# Mutating a minibinder against a Thermoprotei THUMP domain-containing protein

The starting design was a 73-residue helical minibinder, modelled against a mostly helical face of a THUMP domain-containing protein from Thermoprotei.

Target: MGLSNESAAEYPRLIVTARVGKEERAKRELEDLLYRVDPHVRVTHTEYRDVLLVFSREDSAKIFEEVRRRPPYSVARAVRIDRCCKAAIDDIVRTCLELGKKLLSRRERLRVECVKRGSAIESCRAVEIAVGISMEKAGLAIADPKNPSRVIKIELIGDLACIGIIKPGDDKLHRLPITPR

Starting design: NDEDDELLAKLFGPNLPLIEQLIKNHEDDDDDDDDEKYEKIYKKLLKIFKKVDDKDYEKAPKEIKKEIKKLLK

Binder helix 1 laid L8, A9 and F12 across target V93, L97, A130 and their neighbours, while binder D5 and E6 formed salt bridges to target K101 and R94. Helix 2 reached target I89, E122 and A126. From helix 3, binder Y42, L45, L46 and F49 gathered around target I133.

All structures and binding changes here were computed, not measured in the lab. Each variant was built on the parent, meaning the best design at that point. Residues numbered up to 73 below are the binder's, and higher numbers are the target's.

## 1. L46Y

L46, on helix 3, rested against target I133 and E136. Predicted affinity for L46Y was sharply down from the parent. Tyrosine touched the same pair, but hydrogen bonds from Y42 to the I133 backbone and from the F49 backbone to K137 disappeared, suggesting that the ring crowded its neighbours.

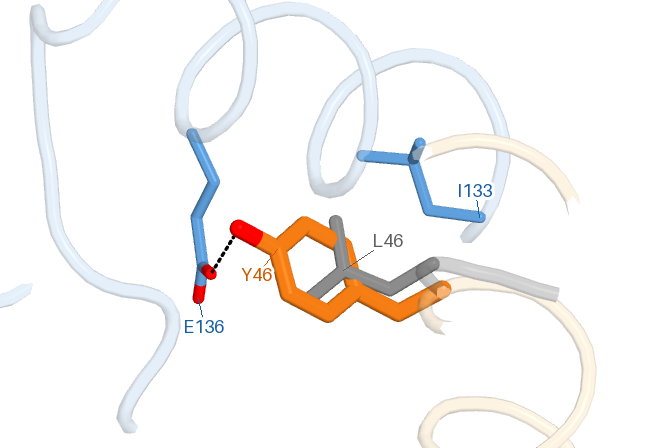
L46Y beside target I133 and E136, with the old side chain gray, the new one orange and target residues blue. Throughout, dashed lines are the polar contacts of just the one model drawn; the discussion ignores those that don't recur across predictions.

## 2. F49W

F49, also on helix 3, contacted target I133 and hydrogen-bonded to K137 through its backbone. What F49W did to modelled binding was reduce it greatly. Tryptophan kept those contacts and leaned on K137, while elsewhere E20 reached S123 and G13 lost its backbone hydrogen bond to D90. The larger ring may have shifted the binder.

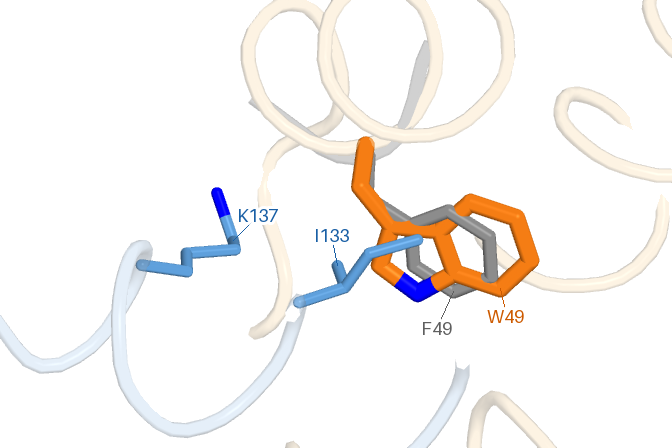
F49W with target I133 and K137.

## 3. D5W/I41S

D5 lay against target L97 and paired with K101, while I41 on helix 3 only grazed I129. The D5W/I41S variant was predicted to be a far weaker binder than the parent. It had no reliable bound structure. Losing the salt bridge, the hydrophobic bulk at 41, or both could have been responsible.

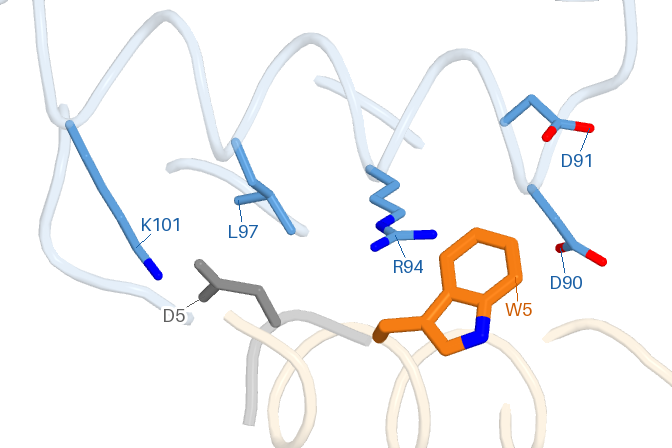
D5W near target R94, L97 and K101.

## 4. F49E

Glutamate replaced the ring that covered target I133. Predicted affinity for F49E dropped steeply. The binder could not be placed with confidence, plausibly because a charged group suited this nonpolar spot poorly, even with K137 nearby.

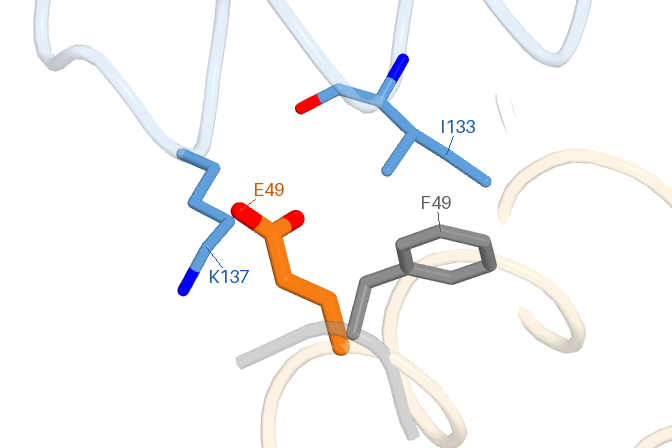
F49E laid onto the parent's pose, with target I133 and K137.

## 5. F49L

The same ring on target I133 became a smaller, still hydrophobic leucine. The computed effect of F49L was a large loss of binding. No dependable pose emerged. Taken with F49W, this suggested that size and shape mattered here as well as hydrophobicity.

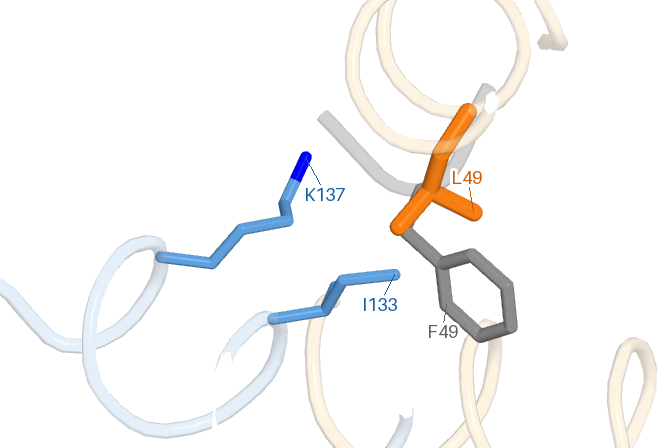
F49L with target I133 and K137.

## 6. L16G/F49D

L16 on helix 2 touched target I89, and F49 sat on I133. The L16G/F49D variant was expected to bind much more weakly than the parent. Its placement was uncertain. Aspartate probably shared glutamate's problem at 49, and glycine may have loosened helix 2, but the two effects were not separated.

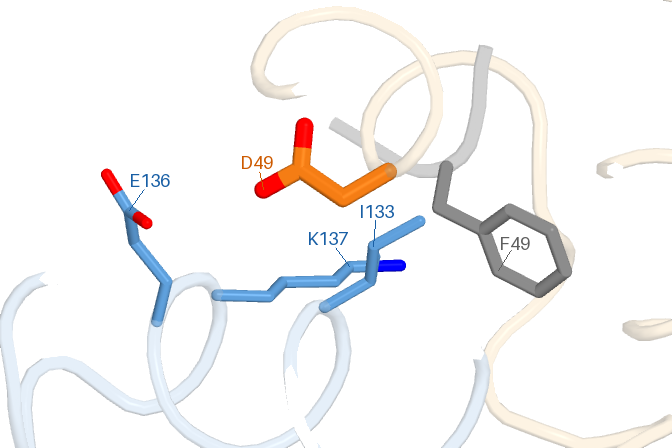
F49D with target I133, E136 and K137.

## 7. L46I

The leucine against target I133 and E136 was exchanged for its isomer. Predicted affinity for L46I fell a long way. There was no trustworthy pose to explain so large an effect. Isoleucine branches closer to the backbone, which may have fitted this helical position badly.

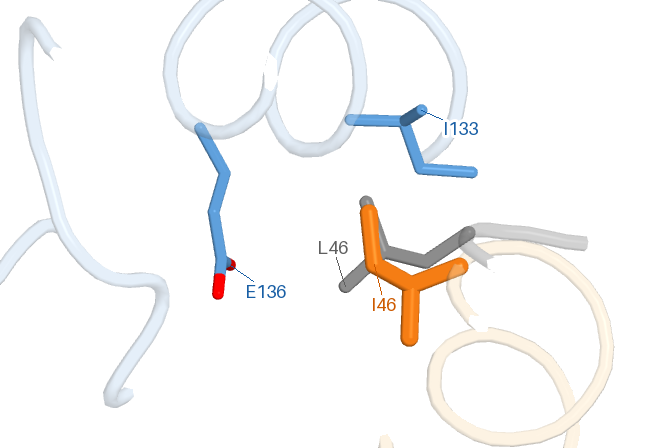
L46I with target I133 and E136.

## 8. A9Y/F12D

On helix 1, A9 met target V93 and R94, and F12 nestled among V93, A130, I133 and S134. What A9Y/F12D did to modelled binding was weaken it severely. No convincing complex was found. A charge in the largely nonpolar F12 site was a likely cause, though the bulk of Y9 could also have contributed.

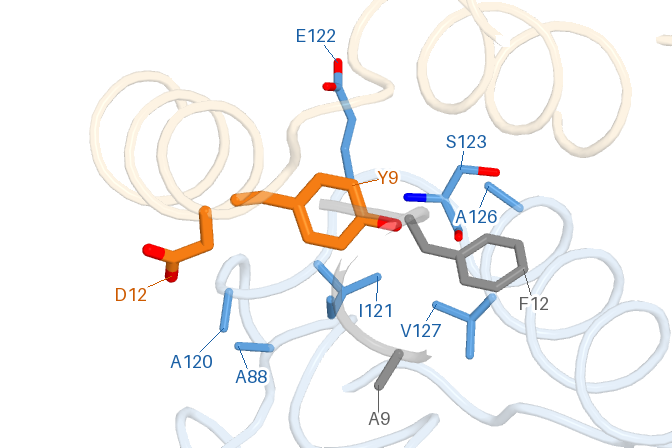
A9Y/F12D laid onto the parent's pose, with target residues including A88, E122, S123 and A126.

## 9. E20I/K50M

E20 on helix 2 pressed against the like-charged target E122, and K50 on helix 3 just brushed target K137. The E20I/K50M variant was predicted to be a stronger binder and became the new parent. I20 settled against E122 and S123, and M50 against K137. Both mutations traded a like charge for nonpolar contact, probably easing repulsion, although neither was tested alone.

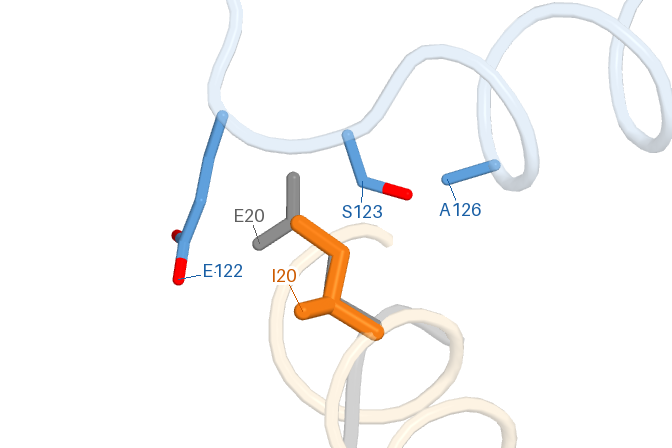
E20I with target E122, S123 and A126.

## 10. I41Q

I41 made only glancing contact with target I129. Predicted affinity for I41Q was far below that of the E20I/K50M parent. The variant lacked a reliable pose, and the faint original contact did not explain the loss. Since I41S had also appeared in a much lower-ranked variant, isoleucine may have supported the binder's own packing.

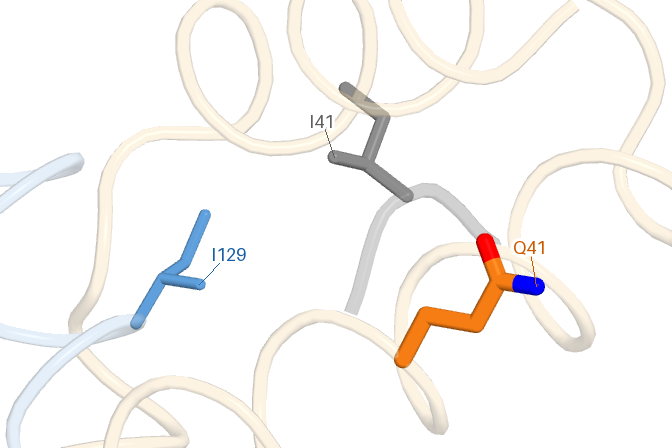
I41Q laid onto the parent's pose, with target I129.

## 11. A9F/F12M

A9 lay on target V93 and R94, while F12 spanned V93, A130, I133 and S134. The computed effect of A9F/F12M was to reduce binding. F9 retained alanine's partners, but M12 reached only A130 and I133. Methionine perhaps filled the site less completely, though a cost from F9 could not be excluded.

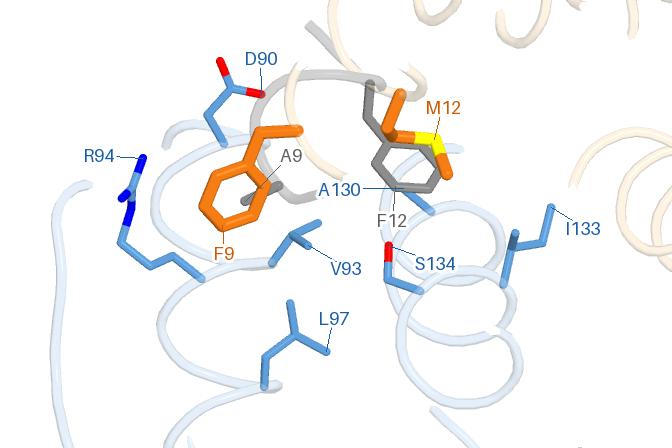
A9F/F12M with target residues including V93, R94, A130, I133 and S134.

## 12. F12Y/F49H

F12 and F49 both touched target I133, from different helices. The F12Y/F49H variant was modelled as a much weaker binder than the parent. Its bound position was unresolved. Both replacements kept a ring but added polar atoms, which may have been costly to bury at either site.

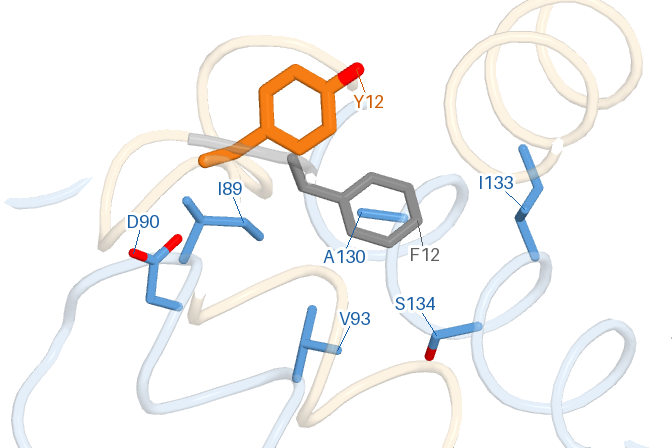
F12Y laid onto the parent's pose, near target V93, A130, I133 and S134.

## 13. L8N/Y42E

L8 contacted target L97, S134 and K137. Y42 lay across I129, G132, I133, E136 and A143, hydrogen-bonding to E136 and the backbones of G132 and I133. Predicted affinity for L8N/Y42E was heavily reduced. No pose could be trusted. The pair removed nonpolar surface, and E42 may also have repelled target E136.

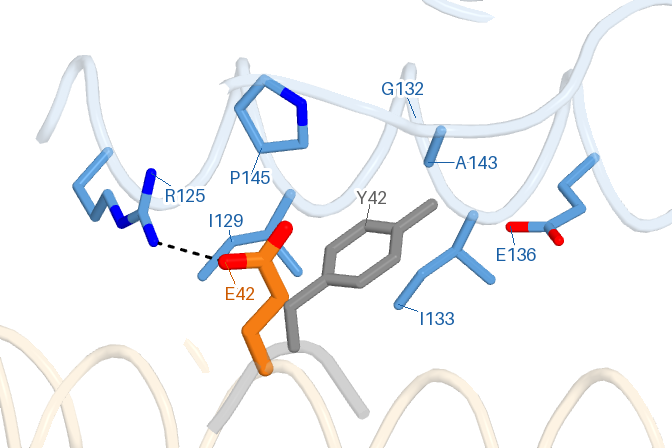
Y42E near target I129, G132, I133, E136 and A143.

## 14. D4E

D4, on helix 1, had no persistent contact with the target. What D4E did to predicted binding was essentially nothing, and it was not kept. E4 likewise found no steady partner, consistent with a tolerant position outside the interface. Elsewhere, Y57 replaced D54 against target K137.

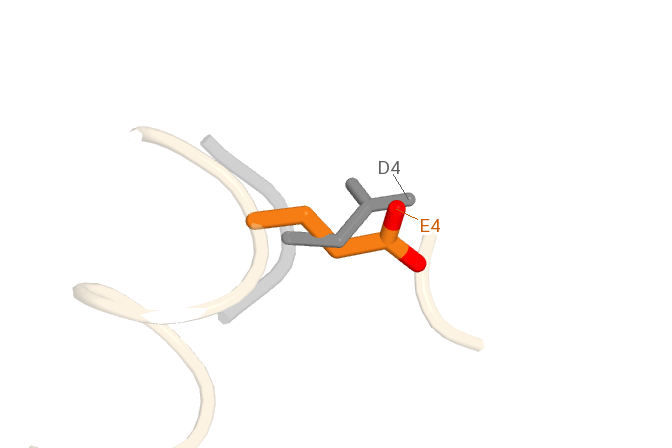
D4E, with no target residue close enough to draw.

## 15. F12L/Y42F

F12 bridged target V93 and I133, and Y42 hydrogen-bonded to G132, I133 and E136. The F12L/Y42F variant was expected to bind far more weakly than the parent. It yielded no credible pose. Loss of the ring at 12, the hydroxyl at 42, or both could have accounted for this.

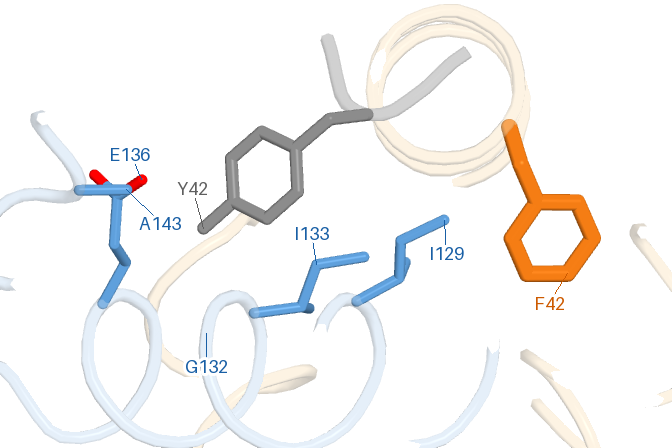
Y42F laid onto the parent's pose, with target I129, G132, I133, E136 and A143.

## 16. L46K

Lysine replaced the leucine lying against target I133 and E136. Predicted affinity for L46K was up, and the mutation was kept. K46 preserved both contacts and added a salt bridge to E136. Elsewhere, L45 gained contact with I129 and Y57 with K137, while D5 lost L97, F12 lost V93 and I19 lost A126. Unlike tyrosine or isoleucine, lysine has a flexible, unbranched chain, which probably fitted along I133 while delivering a complementary charge.

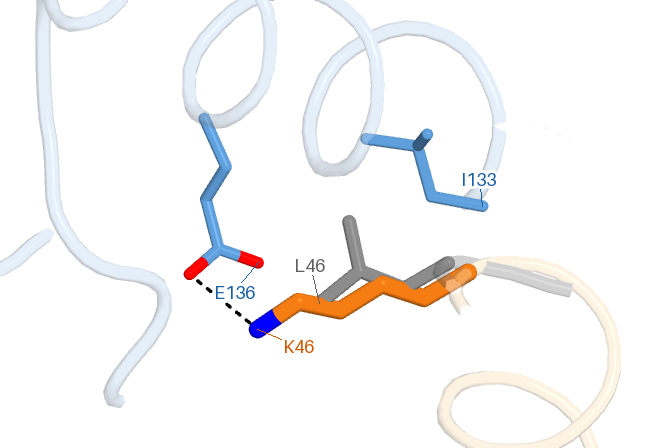
L46K with target I133 and E136.

## The best design and what the target favored

The best design carried E20I/L46K/K50M and was predicted to bind better than the start, with a confidently modelled interface.

Final design: NDEDDELLAKLFGPNLPLIIQLIKNHEDDDDDDDDEKYEKIYKKLKKIFMKVDDKDYEKAPKEIKKEIKKLLK

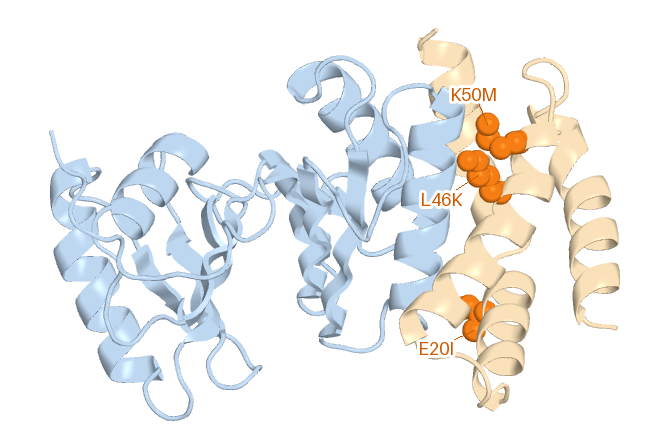
The final complex, with the target pale blue, the binder pale orange and side chains that differ from the start as orange spheres.

The predictions favored an aromatic cluster of binder F12, Y42 and F49 around target I133, flanked by nonpolar L8, L16 and I41. The evidence was clearest for phenylalanine at 49 and isoleucine at 41, where single mutations were very costly. Support for L8, a small A9, F12, L16 and the hydrogen-bonding Y42 came only from contacts and paired mutations.

Around that cluster, the predictions favored lysine at 46 opposite target E136 and, taken together, nonpolar residues at 20 and 50 beside target E122 and K137. They argued against like charges facing each other, added polarity in the hydrophobic centre, resizing F49, and bulky or β-branched residues at 46.